# Shaping a minibinder for a Chitinimonas lysozyme inhibitor domain

A phenylalanine juts from a strand of the target, with arginines and a lysine nearby, offering an aromatic surface amid positive charge. The target is a C-type lysozyme inhibitor domain-containing protein from Chitinimonas, and the binder has 76 residues. All structures and binding effects here are computed, and none is measured in an experiment.

Target sequence: MRRHLYLSALLVLAGCASNPFSKQAVPPGASSTSSLPSLGELFSSGPKLVGSRWVWVETKTPSAKLAAPSTGMYLLDFGTEGFIRLTVDCNRGSAKYTLDGKDFKAGQAALTRMNCAPGGLSSRFTADLGKAERAELSEGNLLLSLPANTGVMRFAPLKSSRYVCTNKLKFGLVNLPGSDVAIEFDGRFFRAAQVASGVGMTYEGEGVRFQKKGDEAMLDLGEQALRNCRLLAAKS

Starting binder: MDREEFRDFIIAMMYLLEDEFGAKFDRKNMKVEEKEDSISVEIPGIDEDGDKRRAYISVYDEDGKFYIEYKIKREN

Predicted complex (target, then binder):
């Protein structure tokens, strides 16, 4: 809870409180409410996270940069107040969080236990997220600062869209930092890198081949072929 | 163990599946099975294409660490 106040300081000399010669009738400014937030709260530069989705790019420490792996996905989805929906490599789950101004805290994550491909950073990502103490927006990125200046996790906005294909088959497209994409199909992500193409754009990797031109696309995913795919409105 | 934490994880997972599949799950017809170190739920719903779906979500406490298992099936 916590709100609010609009009050007016009306007083007749009153000043109600401080003026001794008449605390008599102060017209209430009535609509003065009461628990007004402080000026700091009204002008806080803390981020507004609910409704936003983020992809991990890197964690900078005083001595190095740790880039997000080229395999798996590392996402924070602040879809509702108080919870982060997590993707960590190939696993999914959630954690509670609080945010008061820039003061950020994530609780223990609960994740699935699939065996992911080698090269992931699940343990480091989860440990760092659990240590984060401050959240800020900077140049469109989310920065989560670790204690004692030991590091800053940087996240870019998640950019995604959906396609519908023949037989009502659907897949998601996530644009990753750089020129890579991730295909979301049947609850899993498949990363693909841009390859040379004569017309349109072609991406290959992790058993998928994705090609798009304008609003049209096709997707090969293992032995499955999705054809006549059309771009739908983005779902952020 | 804290049963409220189990419920919180279950609810968060339901929202994730609703968003991913464009589904609405019917909590009134949710079945809940509680055990000492886990809670499992089975929830019917309708996806964005109007197809019936059923989600299965379990949260386990193993030595103070929480883990999730889930699946979602077409139900026709």
């Amino acid at each position: 809870m916590r709100r609010h106040l609009y009050l007016s300081a009306l007083l007749v000399l009153a000043g109600c409180a401080s003026n001794p010669f008449s605390k008599q009738a102060v017209p209430p400014g009535a609509s003065s409410t009461s628990s007004l937030p402080s000026l700091g709260e009204l002008f806080s530069s803390g981020p507004k996270l609910v409704g936003s989705r983020w992809v991990w790019v890197e964690t900078k420490t005083p001595s190095a940069k740790l880039a997000a792996p080229s395999t798996g996905m590392y996402l924070l989805d602040f879809g509702t107040e108080g919870f982060i929906r997590l993707t960590v490599d190939c696993n999914r789950g959630s954690a509670k969080y609080t945010l008061d101004g820039k003061d950020f805290k994530a609780g223990q994550a609960a994740l699935t236990r699939m065996n992911c491909a080698p090269g992931g950073l699940s343990s480091r990502f989860t440990a760092d997220l659990g240590k984060a103490e401050r959240a800020e927006l900077s140049e469109g990125n989310l920065l989560l600062s670790l204690p004692a200046n030991t590091g800053v996790m940087r996240f870019a906005p998640l950019k995604s869209s959906r396609y519908v294909c023949t037989n009502k088959l659907k897949f998601g497209l996530v644009n990753l930092p750089g020129s890579d994409v991730a295909i979301e199909f049947d609850g899993r992500f498949f990363r693909a890198a841009q390859v040379a193409s004569g017309v349109g754009m072609t991406y290959e990797g992790e058993g998928v081949r994705f090609q798009k031109k304008g609003d049209e696309a096709m997707l090969d995913l293992g032995e499955q072929a999705l054809r006549n795919c059309r771009l739908l409105a983005a779902k952020s | 163990m804290d049963r409220e934490e189990f419920r919180d994880f279950i609810i968060a997972m339901m929202y994730l599946l609703e968003d991913e599949f464009g589904a609405k799950f019917d909590r009134k017809n949710m079945k809940v099975e509680e055990k000492e170190d886990s809670i499992s739920v089975e929830i019917p719903g309708i996806d964005e294409d109007g197809d019936k779906r059923r989600a299965y979500i379990s949260v386990y406490d193993e030595d103070g660490k929480f883990y999730i298992e889930y699946k979602i099936k077409r139900e026709n």

The binder's first helix lies across target Phe83, Arg85 and Arg92, while its fifth strand pairs with the backbone of target Leu111. Each trial makes substitutions in the parent sequence, the best binder so far.

## Trial 1: F9W + E20K + E69L

Q: What follows from enlarging Phe9 and reversing Glu20's charge in the helix, with a leucine at strand position 69?

A: These substitutions are predicted to destabilize the complex severely. Trp9 gains backbone hydrogen bonds to target Ser94 and Gln108, but the pose shifts, and Lys20 faces target Arg92 with like charge where glutamate forms a salt bridge. That repulsion is a likely cause. Leu69 makes no lasting contact.

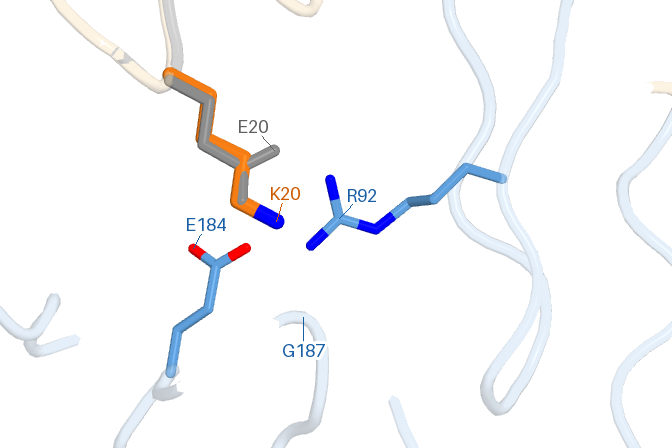
E20K near target Arg92, Glu184 and Gly187, with the old side chain gray, the new one orange and target residues blue. These views use one predicted model apiece and draw its polar contacts as dashes; the discussion ignores those that don't recur across predictions.

## Trial 2: E20H + E48K

Q: How does the binder fare with histidine and lysine replacing two glutamates?

A: Binding is predicted to weaken greatly. His20 gives up the salt bridge to target Arg92, and Lys48, in a loop, the one to Arg162. Binder Asp49 also loses target Lys170. These basic sites appear to want acidic partners.

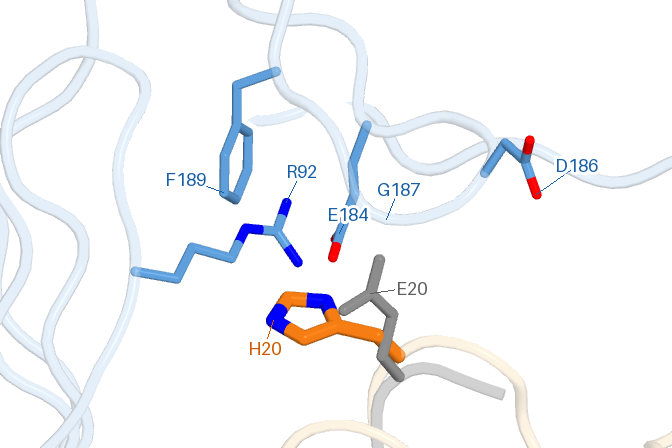
E20H beside target Arg92, Glu184 and Gly187.

## Trial 3: D8Y + I68F

Q: What do aromatic rings do at helix position 8 and strand position 68?

A: The pair is computed to be unfavorable. Tyr8 still touches target Phe83 but cannot form aspartate's salt bridge with Lys96. Phe68 keeps the strand pairing and reaches further, to target Arg92 and Gly93, yet the wider contact brings no net gain.

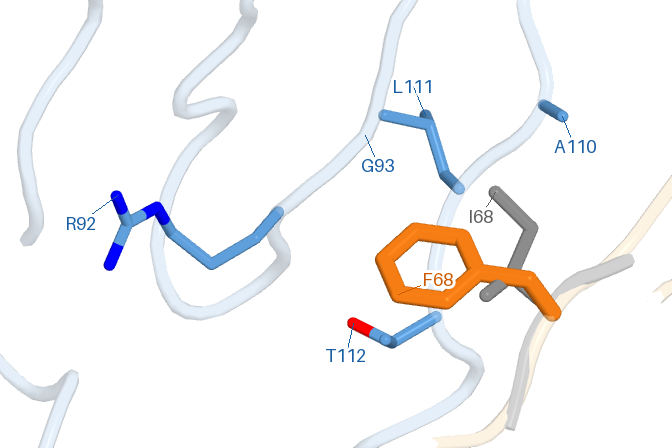
I68F among target Arg92, Gly93, Ala110, Leu111 and Thr112.

## Trial 4: R27K + I68V

Q: What about a smaller residue at 68, with a conservative loop substitution?

A: This is predicted to strengthen binding, and both substitutions enter the parent sequence. Val68 keeps its backbone hydrogen bond to target Leu111 and nestles against Ala110, Leu111 and Thr112, where isoleucine's packing involves only Ala110. Position 27 has no steady contact either way, so the compact, strand-friendly valine is the likelier contributor.

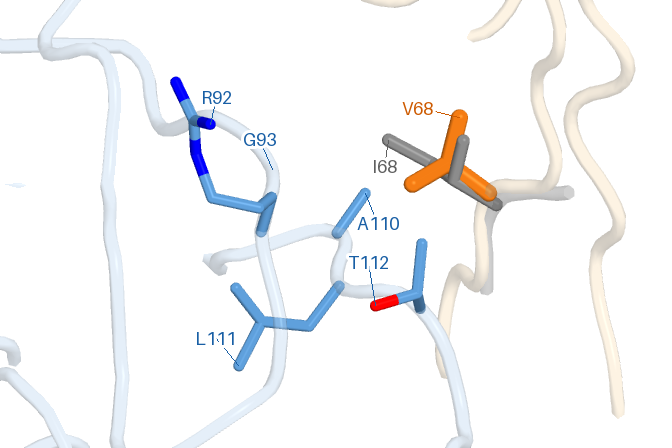
I68V against target Ala110, Leu111 and Thr112.

## Trial 5: F9A + Y15F + K65A

Q: What happens when three side chains are trimmed?

A: The trimming is predicted to be very harmful. Ala9 loses the ring's packing against target Ala109 and Ala110, and the pose moves. Phe15 still meets target Glu81, and position 65 only grazes Gln108 before and after, which points toward the missing ring at 9.

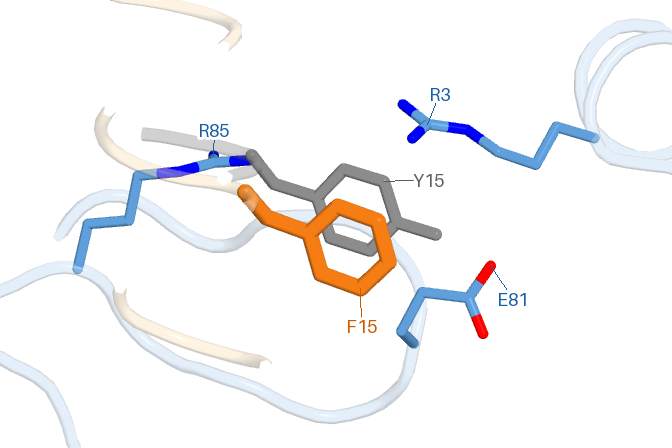
Y15F near target Glu81 and Arg85.

## Trial 6: A12G + F21Y

Q: How does the helix respond to losing a methyl and gaining a hydroxyl?

A: The complex is predicted to be stabilized, and the parent sequence takes both substitutions. Tyr21 hydrogen-bonds to target Asp186, which phenylalanine only brushes. Gly12 has little contact with target Phe83, but binder Ile11 and Tyr15 now reach that ring, perhaps because the helix can settle closer.

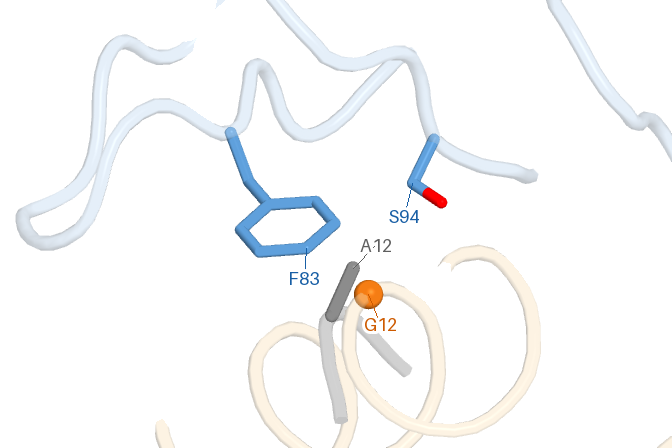
A12G beside target Phe83 and Ser94.

## Trial 7: D19L + Y21V + Y70H

Q: What comes of two aliphatic residues in the helix and a histidine on the strand?

A: The set is computed to be highly unfavorable. Leu19 forfeits a salt bridge to target Arg85, Val21 loses the hydrogen bond to Asp186, and His70 scarcely reaches Thr112. With three contacts fading together, the cost cannot be assigned to one.

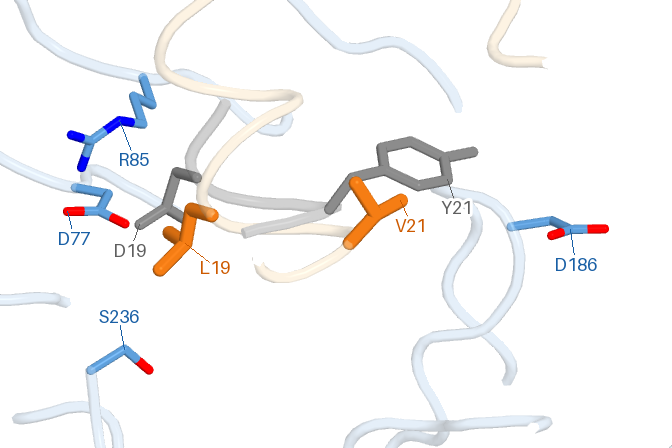
D19L and Y21V near target Asp77, Arg85 and Asp186.

## Trial 8: D8H + E20Y

Q: How do rings compare with two of the helix's acids?

A: They are predicted to weaken binding. His8 rests against target Phe83 and Lys96, and Tyr20 against Arg92, Glu184 and Gly187, but both salt bridges vanish. So do the bridge from binder Asp19 and the hydrogen bond from Tyr21. Packing seems a poor exchange for charge pairing here.

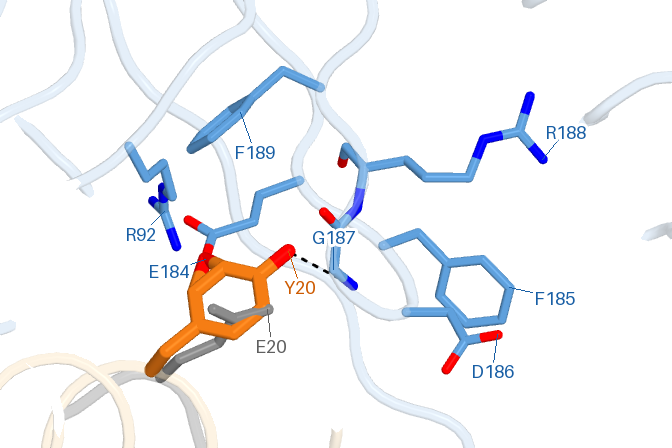
E20Y beside target Arg92, Glu184 and Gly187.

## Trial 9: M13R + Y21R + E62N

Q: What is the effect of two helix arginines and a neutral residue at strand position 62?

A: A large destabilization is predicted. Arg13 hydrogen-bonds to the backbone of target Arg92, but Arg21 loses the bond to Asp186 and Asn62 the salt bridge to Arg113. Adding positive charge against this arginine-rich surface may also hurt.

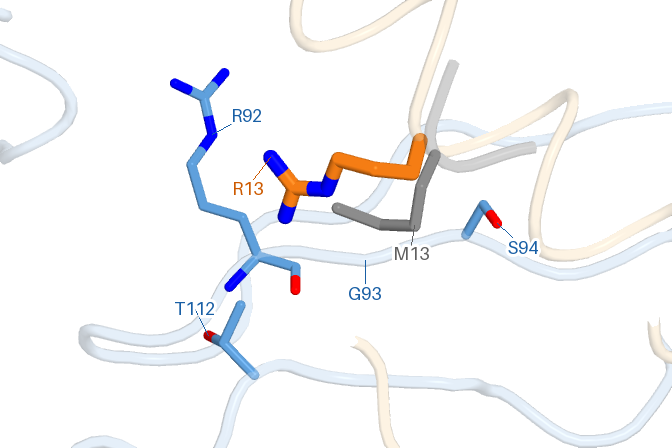
M13R near target Arg92, Gly93 and Ser94.

## Trial 10: M13R + F66L

Q: How does Arg13 fare alongside a leucine on the fifth strand?

A: This pairing is predicted to be harmful. Arg13 bonds to the backbone of target Gly93, and Leu66 touches Gln108 and Ala110 but lacks the earlier backbone hydrogen bond to Gln108. The pose shifts, taking binder Ile11 and Tyr15 off target Phe83, so the new contacts may come at the expense of the helix's fit.

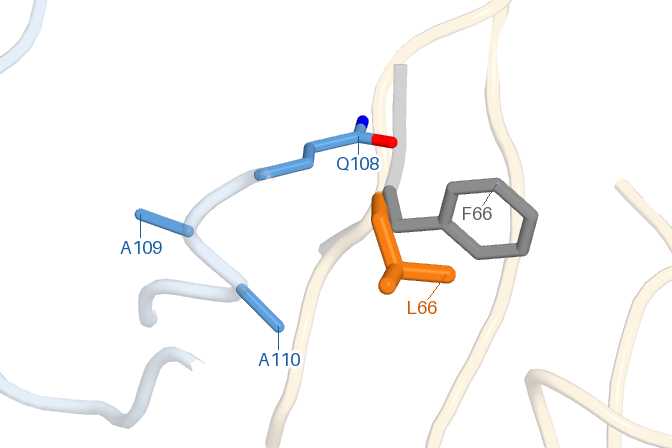
F66L beside target Gln108, Ala109 and Ala110.

## Trial 11: M13W + V68F

Q: What happens with large aromatics on both helix and strand?

A: Binding is predicted to weaken sharply. Trp13 and Phe68 both press against target Arg92 and Gly93, the pose moves, and binder Leu16 loses those same two residues. The rings probably crowd a space that Leu16 already serves.

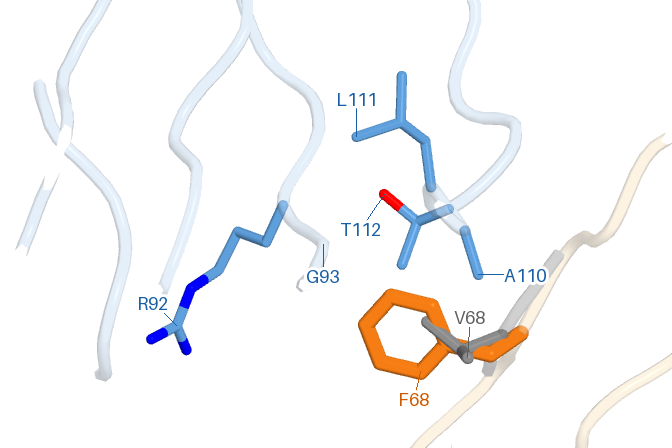
V68F among target Arg92, Gly93, Ala110, Leu111 and Thr112.

## Trial 12: D8R + E48A

Q: What if one acid becomes basic and another becomes alanine?

A: The result is computed to be strongly unfavorable. Arg8 loses the salt bridge with target Lys96, and Ala48 reaches neither Arg162 nor Lys170. Other contacts hold, suggesting that one or both of these charge pairs matter a good deal.

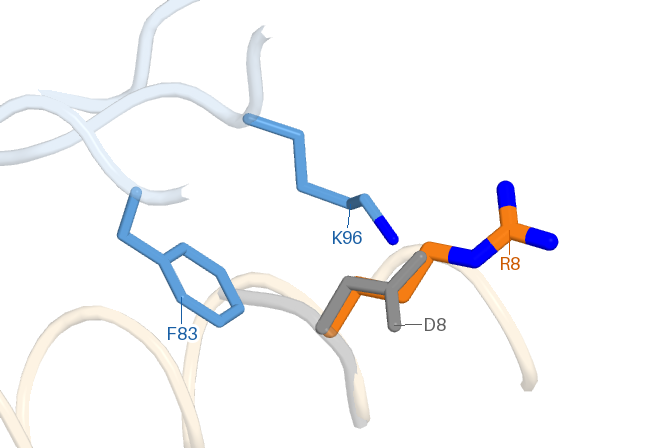
D8R near target Phe83 and Lys96.

## Trial 13: G12N + Y70F

Q: What comes of adding an amide at 12 and removing the hydroxyl at 70?

A: The substitutions are predicted to destabilize the complex. Asn12 hydrogen-bonds to target Thr80 and touches Phe83, while Phe70 adds contact with Arg92. However, binder Ile11 leaves target Phe83 and Tyr15 loses its packing with Glu81, as though asparagine props the helix away.

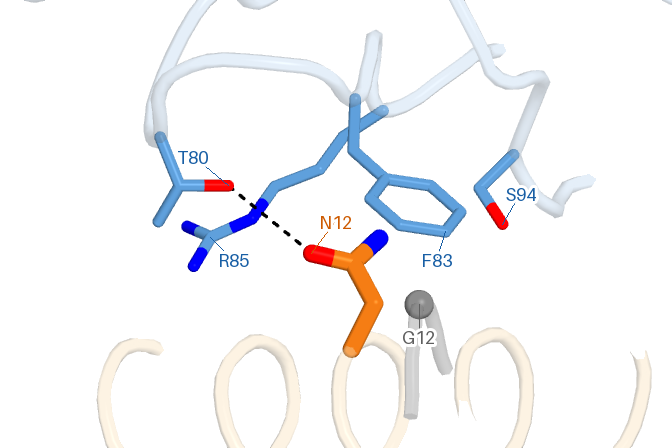
G12N beside target Thr80 and Phe83.

## Trial 14: Y15L + L16F

Q: What if neighboring helix positions trade aromatic and aliphatic character?

A: The trade is predicted to be harmless but no help, so the parent sequence stands. Leu15 still lies against target Glu81 and Phe83, though without the hydrogen bond to Glu81. Phe16 covers target Arg85, Arg92 and Gly93 as leucine does, suggesting that either hydrophobic shape serves.

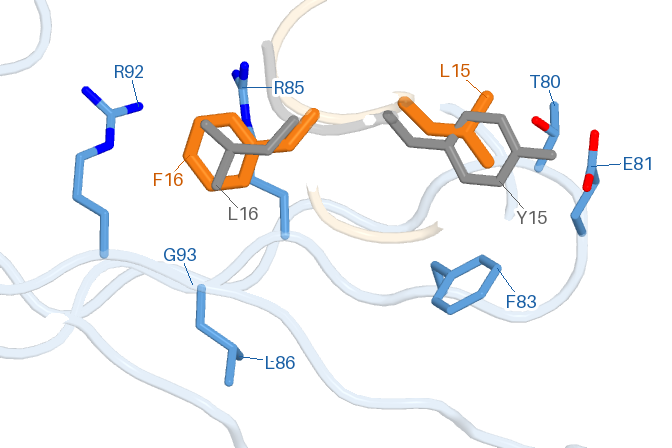
Y15L and L16F against target Glu81, Phe83, Arg85, Arg92 and Gly93.

## Trial 15: D8W + Y70F

Q: How does tryptophan at 8 perform together with Phe70?

A: Weaker binding is predicted. Trp8 leans on target Phe83 and Lys96 without a salt bridge. Phe70 again reaches target Arg92, while binder Leu16 loses it. The missing charge pair is a plausible cause, though Phe70 may share the cost.

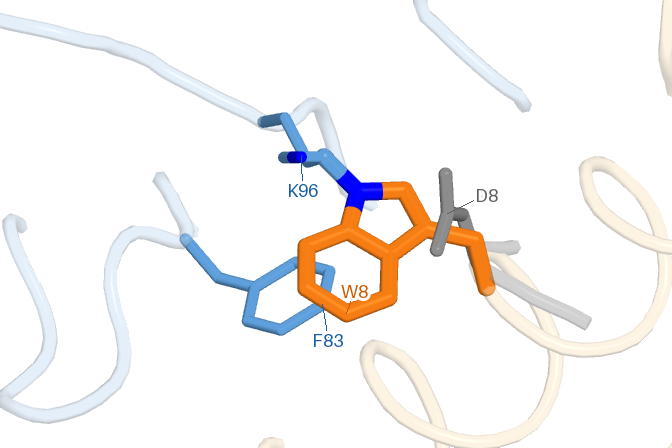
D8W beside target Phe83 and Lys96.

## Trial 16: Y15S + E20D + G22Y

Q: What follows from shortening two helix side chains and placing a ring in the next loop?

A: The combination is predicted to be helpful and becomes the parent sequence. Ser15 exchanges contacts with target Glu81 and Phe83 for a hydrogen bond to Arg85, and Asp20 preserves the Arg92 salt bridge. Tyr22 hydrogen-bonds to target Arg162 and lies against it and Lys235, where glycine offers no steady contact. That added surface may explain the gain, though no substitution is tested alone.

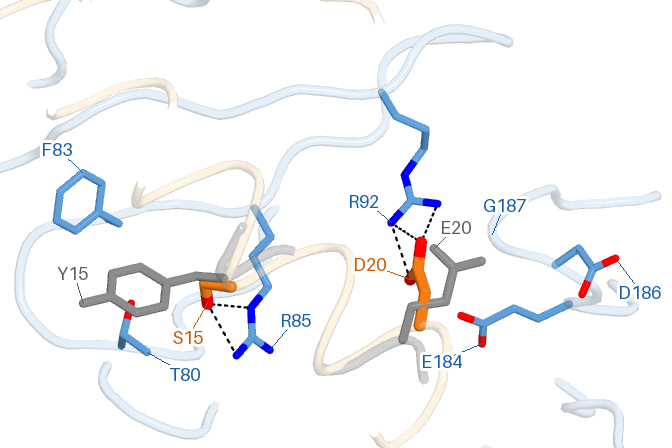
E20D and Y15S near target Phe83, Arg85, Arg92 and Gly187.

## Trial 17: D8K + Y70E

Q: What do a lysine at 8 and a glutamate at 70 do?

A: They are predicted to destabilize the complex greatly. Lys8 sets a positive charge against target Lys96, replacing the salt bridge. Glu70 finds a bridge to target Arg188 but abandons tyrosine's packing with Arg92 and Thr112, and the pose shifts.

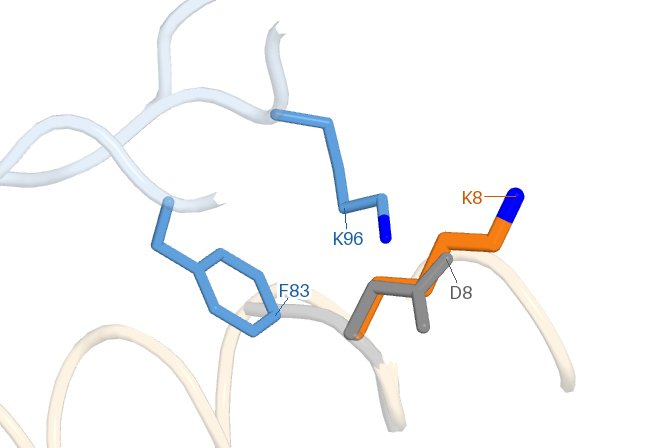
D8K near target Phe83 and Lys96.

## Trial 18: E62K + K65D

Q: What results from opposite charge reversals at strand positions 62 and 65?

A: Predicted binding is essentially unchanged, and the parent sequence is kept. Lys62 turns the salt bridge with target Arg113 into a like-charge encounter, while Asp65 only skims Gln108 and Arg113. The bridge may be dispensable, or Asp65 may partly compensate.

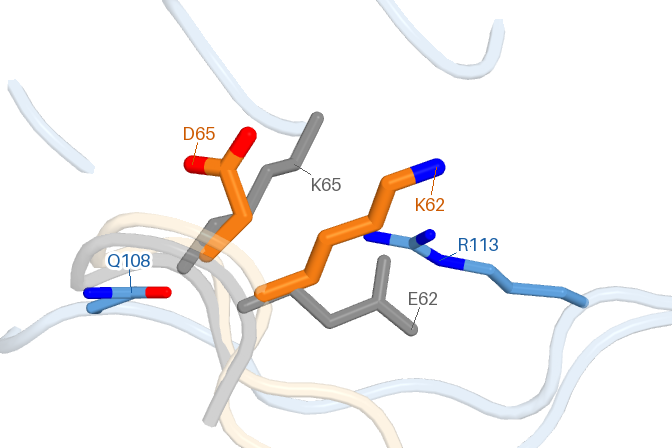
E62K and K65D near target Gln108 and Arg113.

## The resulting design

The best design comes from trial 16 and carries A12G + Y15S + E20D + F21Y + G22Y + R27K + I68V. It is predicted to bind far more strongly than the starting binder, with a confidently modelled interface.

Final binder: MDREEFRDFIIGMMSLLEDDYYAKFDKKNMKVEEKEDSISVEIPGIDEDGDKRRAYISVYDEDGKFYVEYKIKREN

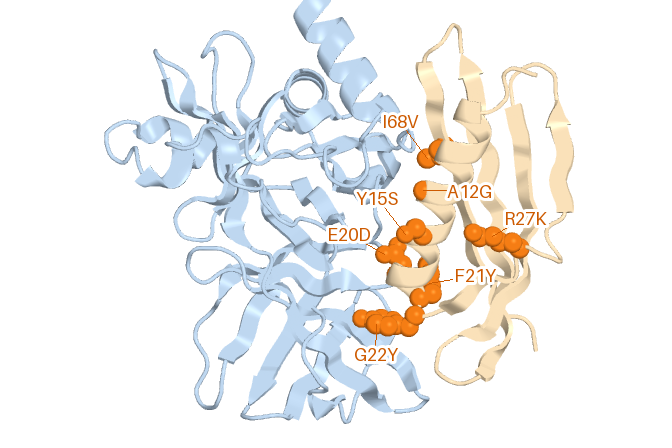
The final complex, with the target pale blue, the binder pale orange and side chains that differ from the start as orange spheres.

## What this target wants

The predictions favor acids facing the target's basic residues: binder Asp8 with Lys96, Asp19 with Arg85, Asp or Glu at 20 with Arg92, Glu48 with Arg162 and Asp49 with Lys170. The acid at 62 appears more negotiable.

For packing, they favor binder Phe9 against target Ala110, glycine at 12 opposite Phe83, leucine or phenylalanine at 16, and a compact Val68 at the strand pairing. Binder tyrosines suit position 21 beside target Asp186, 22 beside Arg162 and 70 beside Thr112. Position 15 tolerates varied side chains.

The predictions disfavor rings or positive charge at 8 and 20, arginine or tryptophan at 13, and phenylalanine at 68, even when these add contacts. Because every trial combines substitutions, each preference remains an inference.